# Editing a nanobody against a viral thymidine kinase

The target is a thymidine kinase from a viral metagenome, possibly a single domain of it. The starting design is a 119-residue nanobody with no reliably predicted way of sitting on this target, so none of its residues has a known partner at the outset.

Target sequence: MLSLTLGCMFSGKTTALIQNKVEGVHMILDYDTSDATSYSISLLHSHDGDMVHCIKTKALMSIDISTADIISINEAQFFPDLVSFVQDALKQRKRVYVYGLDGDFQQKPFGDILSLIPFADSYTKLYARCVCGARAPFSKRTSTNTLQYAPHDTYRPSCRDCLTHV

Starting nanobody: QVQLQESGGGLVQSGGSLRLSCAASRNISGFIALGWYRQAPGNQRELVASIGRRGNTFYVDSVKGRFTISRDIAENTVYLQMNSLNPEDTAVYYCKGLLAERYYFEEYWGKGTQVTVSS

Structure prediction before any mutation:
Amino acid sequence: MLSLTLGCMFSGKTTALIQNKVEGVHMILDYDTSDATSYSISLLHSHDGDMVHCIKTKALMSIDISTADIISINEAQFFPDLVSFVQDALKQRKRVYVYGLDGDFQQKPFGDILSLIPFADSYTKLYARCVCGARAPFSKRTSTNTLQYAPHDTYRPSCRDCLTHV
Amino acid sequence: QVQLQESGGGLVQSGGSLRLSCAASRNISGFIALGWYRQAPGNQRELVASIGRRGNTFYVDSVKGRFTISRDIAENTVYLQMNSLNPEDTAVYYCKGLLAERYYFEEYWGKGTQVTVSS
Repeated sequence: MLSLTLGCMFSGKTTALIQNKVEGVHMILDYDTSDATSYSISLLHSHDGDMVHCIKTKALMSIDISTADIISINEAQFFPDLVSFVQDALKQRKRVYVYGLDGDFQQKPFGDILSLIPFADSYTKLYARCVCGARAPFSKRTSTNTLQYAPHDTYRPSCRDCLTHV
Repeated sequence: QVQLQESGGGLVQSGGSLRLSCAASRNISGFIALGWYRQAPGNQRELVASIGRRGNTFYVDSVKGRFTISRDIAENTVYLQMNSLNPEDTAVYYCKGLLAERYYFEEYWGKGTQVTVSS
């Protein structure tokens, strides 16, 4: 089983991951934005202060999943081995939950996460609230940086109209 | 800005105990999590223990049953009680605080305190 939860930054994807009630051995994989060269045991936090332990990694295929029943992948858009890993996990009959950005700050596809949609048993797009009060499906970068990969940059959720305002 | 200052490190013999303290420059009740990390020479920094806003705790397996994280909100201090120390616990220990802002998380780190466990 493959389930995708998509949406912009601050749309509640991490909260949805943490609040997902599952039975079995649950492995949580989160993309490591630090300079670390190997995976590590860490914590994933919600804005409300909930926390779960996770594995921070830059490569999904480096993780031994043999003991897991359920696998959740956070920030999945950042993993270049995402599709291969998901296919392998499904062959092993794992239940796979994928969480991540569907679009970057320029509304272009982000990584390979969208290519999983044809393989998914279900998918959902979450949204946040814009400062103007409207539904915010987009991540607005508030800096002038043009690089797609900028996990330490500054962002706000935005509706379509507010994407172009200063 | 939040400043975190560790204290209580030092040299201790194997089997001994130490209590680390981390004093915060502001009210710690606002942090969604406070924790301890350690870094031995040649290794990356690793999680040791964390305490969340609701008082829930997490420990890595290598310290479970030997280490206890706690906090005193009135003193703006988080503690790590370390018992049954062994040489593998030798590292610089760092205090970390995590604040949730409306649109981002901010991490605050102390400068670290050395813990050395002799055999």

All structures and binding changes here are computed, reflecting a model's assessment of each variant's interface, and none is measured. Each round edits the best design so far, called the reference, and is compared with it. Positions are numbered sequentially along each chain, without an antibody numbering scheme, and edits are always in the nanobody.

## Round 1: G52L, F58A, A100L, R102E

The edits are G to L at position 52 and F to A at position 58 in CDR2, with A to L at position 100 and R to E at position 102 in CDR3. The variant is a poorer predicted binder. Its placement is as uncertain as the start's, so no contacts explain the result.

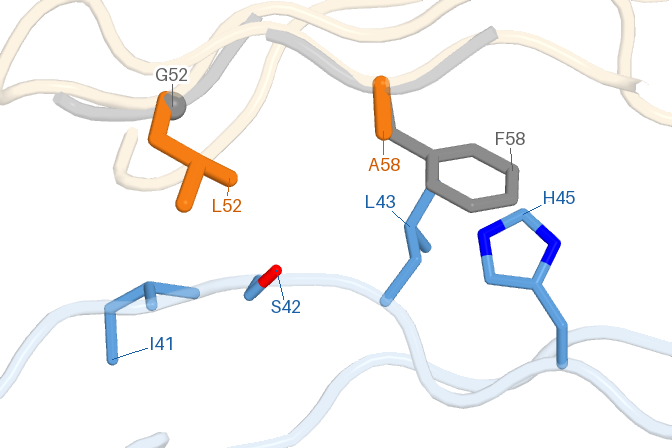
F58A and G52L near target I41, S42, L43 and H45, with the old binder laid onto the new pose, old side chains in gray, new ones in orange and target residues in blue. Each close-up shows one of several predicted models, with close polar atoms joined by dashes; the text follows the consensus of the predictions, so the two can differ.

## Round 2: G52N, L98V

G to N at position 52 adds a polar side chain, while L to V at position 98 shortens a hydrophobic one in CDR3. Together they are predicted to impair binding, and the nanobody still finds no definite site.

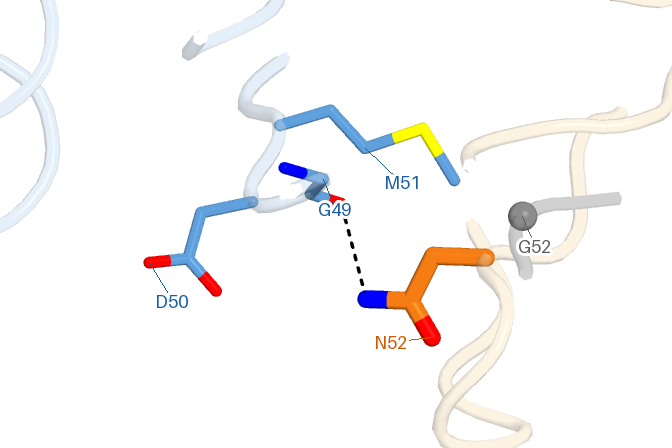
G52N with target G49, D50 and M51.

## Round 3: I32L

I to L at position 32, in CDR1, moves a side-chain branch without changing size. Predicted binding declines. With neither version reliably placed, the cause is unclear.

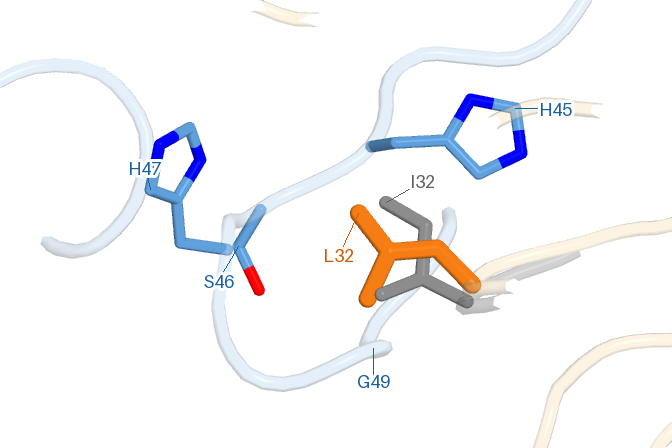
I32L with target H45, S46, H47 and G49.

## Round 4: L98M, A100G

L to M at position 98 and A to G at position 100 both give CDR3 more flexible residues. The pair yields a poorer predicted binder, again without a dependable pose.

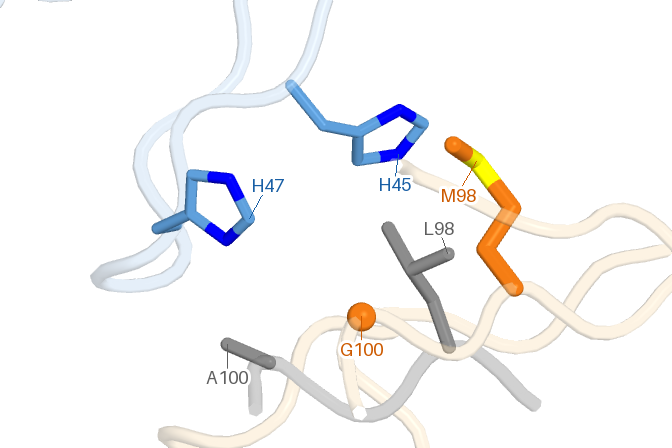
L98M and A100G with target H45 and H47.

## Round 5: E101D, Y103H

E to D at position 101 shortens an acidic side chain, and Y to H at position 103 substitutes a smaller, more polar ring. These CDR3 edits are predicted to impair binding, and the docking remains unresolved.

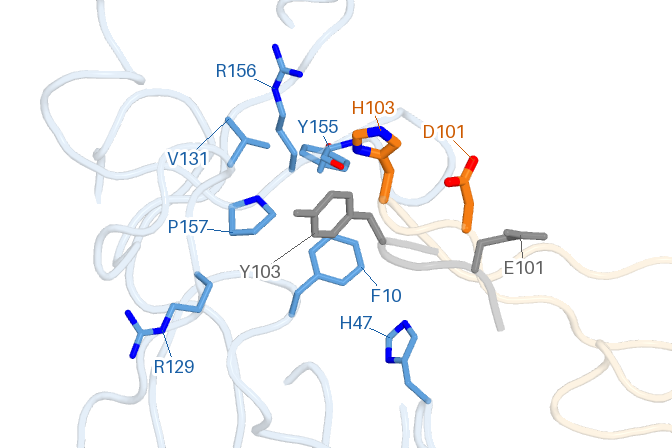
Y103H and E101D with target residues including F10, H47, R156 and P157.

## Round 6: I32L, G52T

I to L at position 32 returns, now with G to T at position 52. This too is a poorer predicted binder with no trustworthy placement. The start remains the reference.

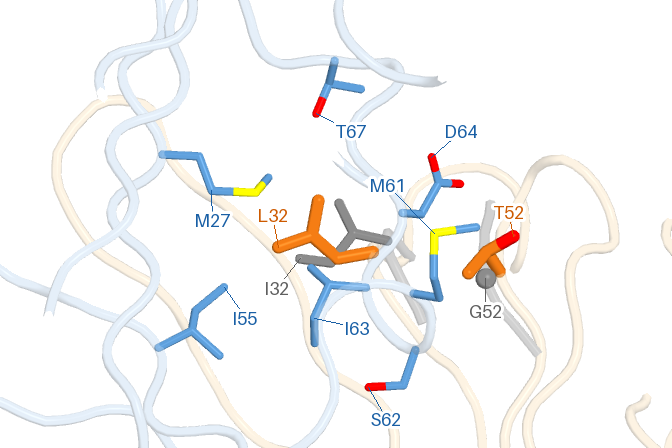
I32L and G52T near target residues including M27, I55, M61 and I63, with the old binder laid onto the new pose.

## Round 7: S50M, N56K, A100S, F105L

CDR2 receives S to M at position 50 and N to K at position 56. CDR3 receives A to S at position 100 and F to L at position 105. None of the old residues has an established contact.

The combination is predicted to improve binding and becomes the reference, with all four edits carried forward. A defined pose emerges. Binder M50 rests against target L43, and binder K56 grazes target M51. Binder S100 hydrogen-bonds to target H47, while binder L105 lies against target H45 and H47.

Methionine offers a nonpolar surface suited to leucine, and serine supplies a hydroxyl that alanine lacks. Either may help seat the nanobody, but this round cannot apportion credit.

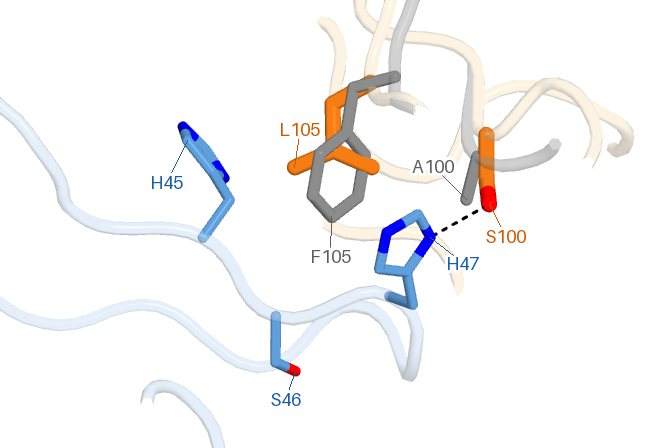
F105L and A100S with target H45, S46 and H47.

## Round 8: L34M, M50S, F58L, E107D

M to S at position 50 and F to L at position 58 alter residues that both contact target L43, with binder F58 also reaching target M51 and H53. L to M at position 34 and E to D at position 107 alter residues with no consistent target contact.

The variant is a much poorer predicted binder, and the defined pose disappears. Serine's inability to cover target L43 is a plausible cause, though the other edits may contribute.

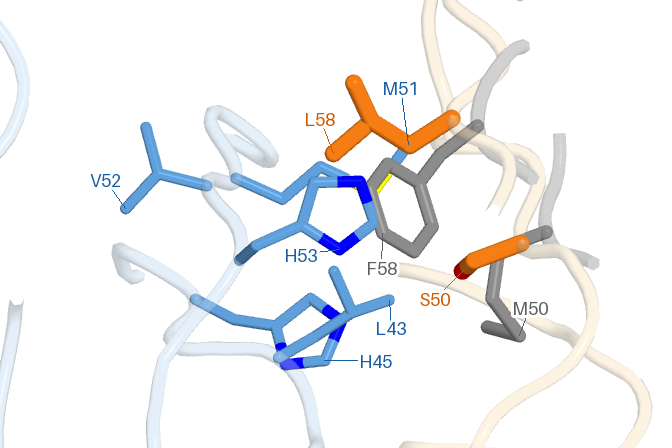
F58L and M50S with target L43, H45, M51, V52 and H53.

## Round 9: R54Y, L98H, Y103M, Y104K

R to Y at position 54 replaces a residue that forms a salt bridge with target D50 and hydrogen-bonds to the backbone of target D48. L to H at position 98 changes a neighbor of target H45. Y to M at position 103 and Y to K at position 104 replace rings that both meet target F10, the first also touching target P157 and the second target T154 and Y155.

Predicted binding falls sharply, and no reliable pose survives. Giving up a charge pair and aromatic packing at once probably costs too much, but the individual effects are unknown.

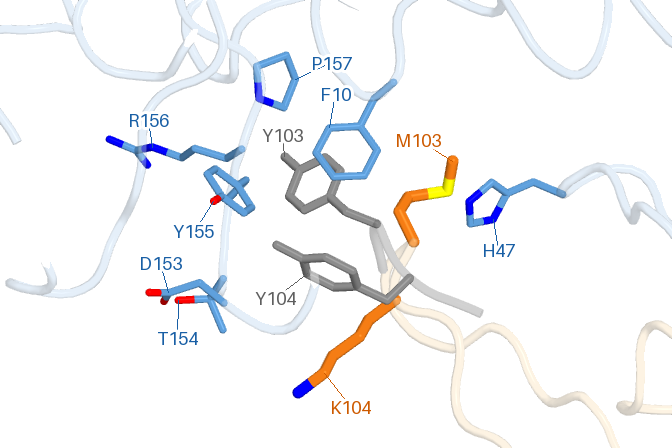
Y103M and Y104K near target residues including F10, H47, Y155 and P157, with the variant laid onto the earlier design's pose.

## Round 10: I32R, F58W, Y103F, L105Y

The edits are I to R at position 32, F to W at position 58, Y to F at position 103 and L to Y at position 105. In that order, the old residues contact target G49; L43, M51 and H53; F10, P157 and H47; and H45 and H47.

The set is predicted to impair binding severely, leaving the placement uncertain. All but the edit at 103 enlarge a side chain already against the target, so crowding is one possible explanation.

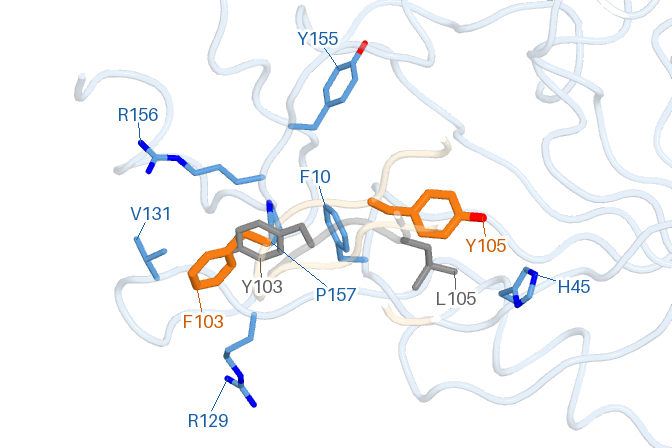
Y103F and L105Y with target residues including F10, H45, Y155 and P157.

## Round 11: F58N, L98R

F to N at position 58 changes the ring over target L43, M51 and H53. L to R at position 98 changes the side chain against target H45.

The result is a far poorer predicted binder that no longer docks convincingly. Both edits put polar groups where nonpolar ones were packed, which likely makes burial more costly.

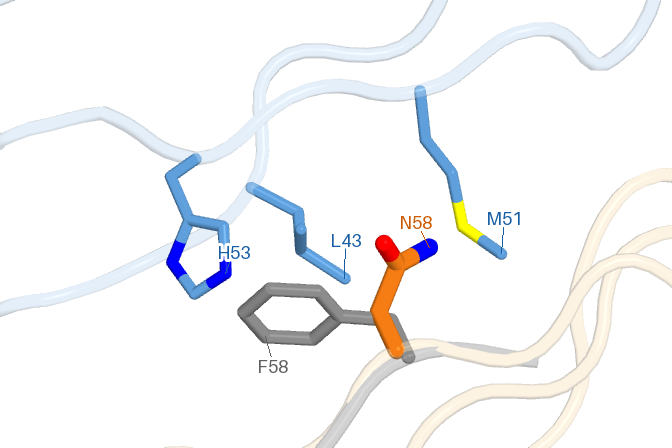
F58N near target L43, M51 and H53, with the variant laid onto the earlier design's pose.

## Round 12: T57I

T to I at position 57 replaces a CDR2 residue that has no lasting contact with the target. The edit is predicted to improve binding and joins the reference.

Binder I57 only brushes target M51, and a hydrogen bond from binder Y37 to target S42 is lost. These contacts do little to explain the gain. Isoleucine may instead steady the local strand.

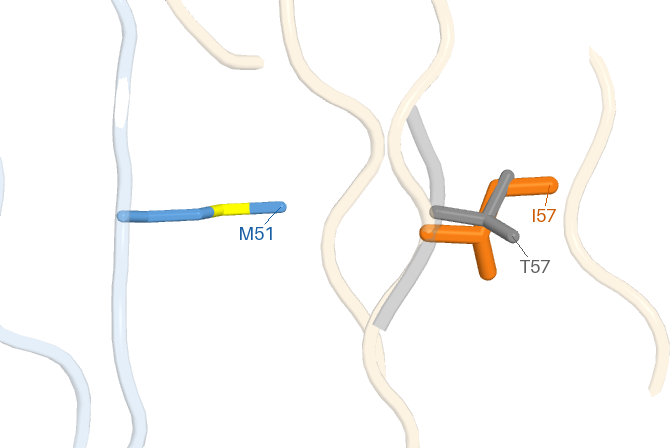
T57I with target M51.

## Round 13: M50H

M to H at position 50 replaces the side chain that now lies against target L43 and M51. On its own, this edit is predicted to impair binding greatly, and the pose is lost.

A rigid, polar ring probably cannot mold to these hydrophobic residues as methionine does. The same need for nonpolar reach would fit the serine variant in round 8.

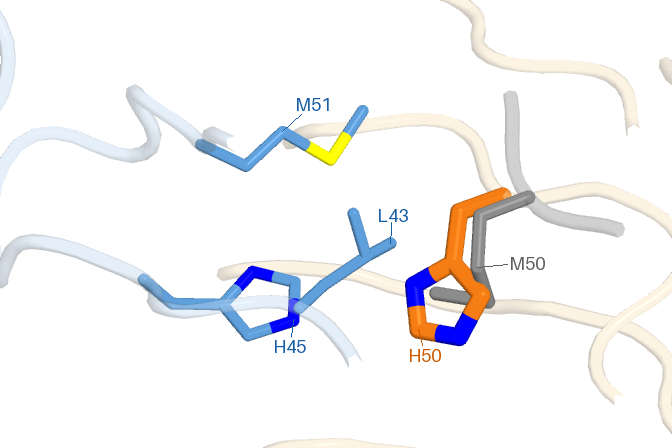
M50H with target L43, H45 and M51.

## Round 14: R53K, F58L

R to K at position 53 keeps the charge of a residue with no regular target contact. F to L at position 58 shrinks a side chain that currently touches target L43 and H53.

The variant is a much better predicted binder, and both edits enter the reference. Binder L58 nestles among target L43, M51, V52 and H53, while binder K53 just skims target G49. In the framework, binder Y37 regains its hydrogen bond to target S42, and binder Q44 engages target S38 and the backbone of target T37. Binder R54 loses its salt bridge with target D50.

Leucine may fit this patch more closely while staying hydrophobic, although the two edits are not separated. F58L also appears in round 8, where methionine 50 is removed, so an edit's value may depend on its company.

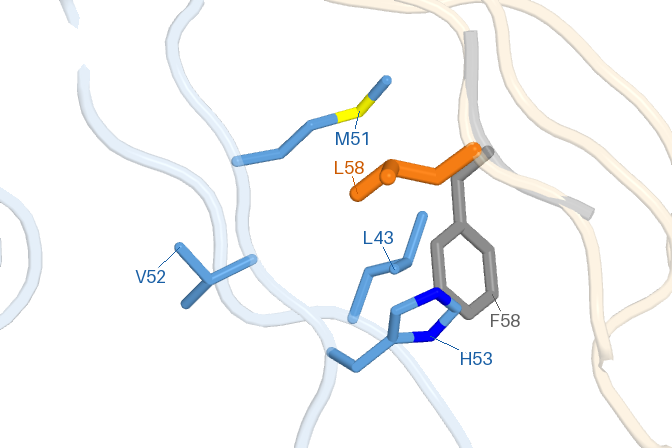
F58L with target L43, M51, V52 and H53.

## Round 15: Y59F

Y to F at position 59 removes the hydroxyl from a residue whose backbone hydrogen-bonds to target H53. Predicted binding is essentially unchanged, and the reference keeps tyrosine. The bond persists, as expected for a contact that does not use the side chain.

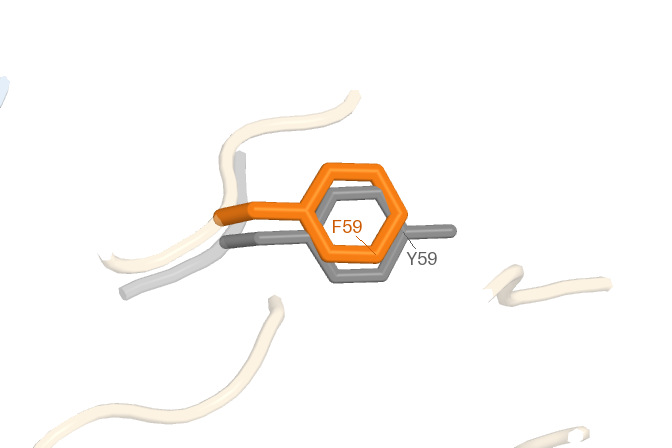
Y59F, with no target residue close enough to be drawn.

## Round 16: G52N, Y104F

G to N at position 52 adds a side chain where glycine lightly touches target G49 and M51. Y to F at position 104 alters a residue that rests on target F10 and hydrogen-bonds to the backbone of target Y155.

The pair is predicted to impair binding and is not kept. Binder N52 hydrogen-bonds to the backbone of target G49 and contacts target M51. Binder F104 leaves its old partners for target T33, E75, F78 and P151. Other contacts appear, including binder R54's salt bridge with target D50, but binder Q44 loses its bonds to the target backbone and binder L47 parts from target S42.

The missing hydroxyl may free the ring and shift the pose. However, every variant replacing glycine 52 is a poorer predicted binder, always with other edits present, so either change could be responsible.

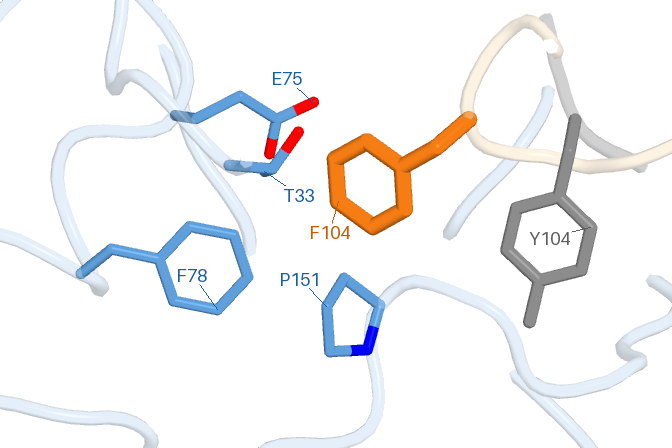
Y104F near target T33, E75, F78 and P151, with the old binder laid onto the new pose.

## The resulting design

The best design comes from round 14 and carries S50M, R53K, N56K, T57I, F58L, A100S and F105L. It is a far better predicted binder than the start, with a modelled interface of moderate confidence.

Final nanobody: QVQLQESGGGLVQSGGSLRLSCAASRNISGFIALGWYRQAPGNQRELVAMIGKRGKILYVDSVKGRFTISRDIAENTVYLQMNSLNPEDTAVYYCKGLLSERYYLEEYWGKGTQVTVSS

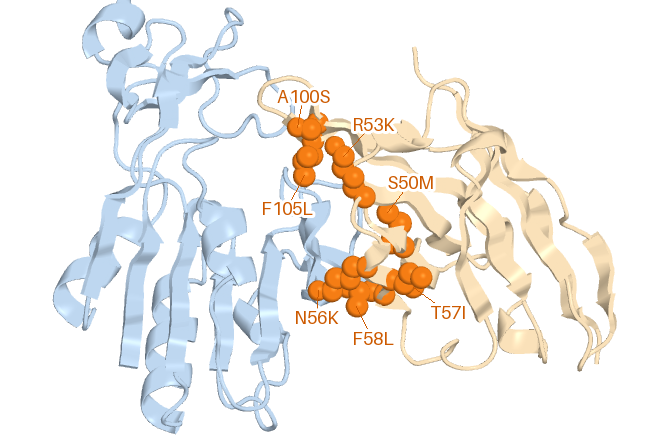
The whole final complex, with the target in pale blue, the binder in pale orange and side chains that differ from the start as orange spheres.

## What this target wants

The predictions favor pliable hydrophobic side chains over the target strands bearing L43 and M51: methionine at binder position 50, which has the clearest evidence, and leucine at 58, supported by binder L47. Nearby, positive binder residues meet target acids, with R54 pairing with target D48 and K56 with target D50 in the final model.

In CDR3, the favored design places leucines at 98 and 105 against target H45, and serine at 100 to hydrogen-bond with target H47. Tyrosines at 103 and 104 cover target F10 and reach the target segment from Y155 to P157. Framework residues Y37 and Q44 add hydrogen bonds around target T37, S38 and S42, while position 59 contributes through its backbone.

The predictions argue against histidine at 50. More tentatively, because the edits come in groups, they disfavor polar residues at 58 and 98, serine at 50, bulkier residues at 32, 58 and 105, and replacing glycine 52 or either tyrosine at 103 and 104.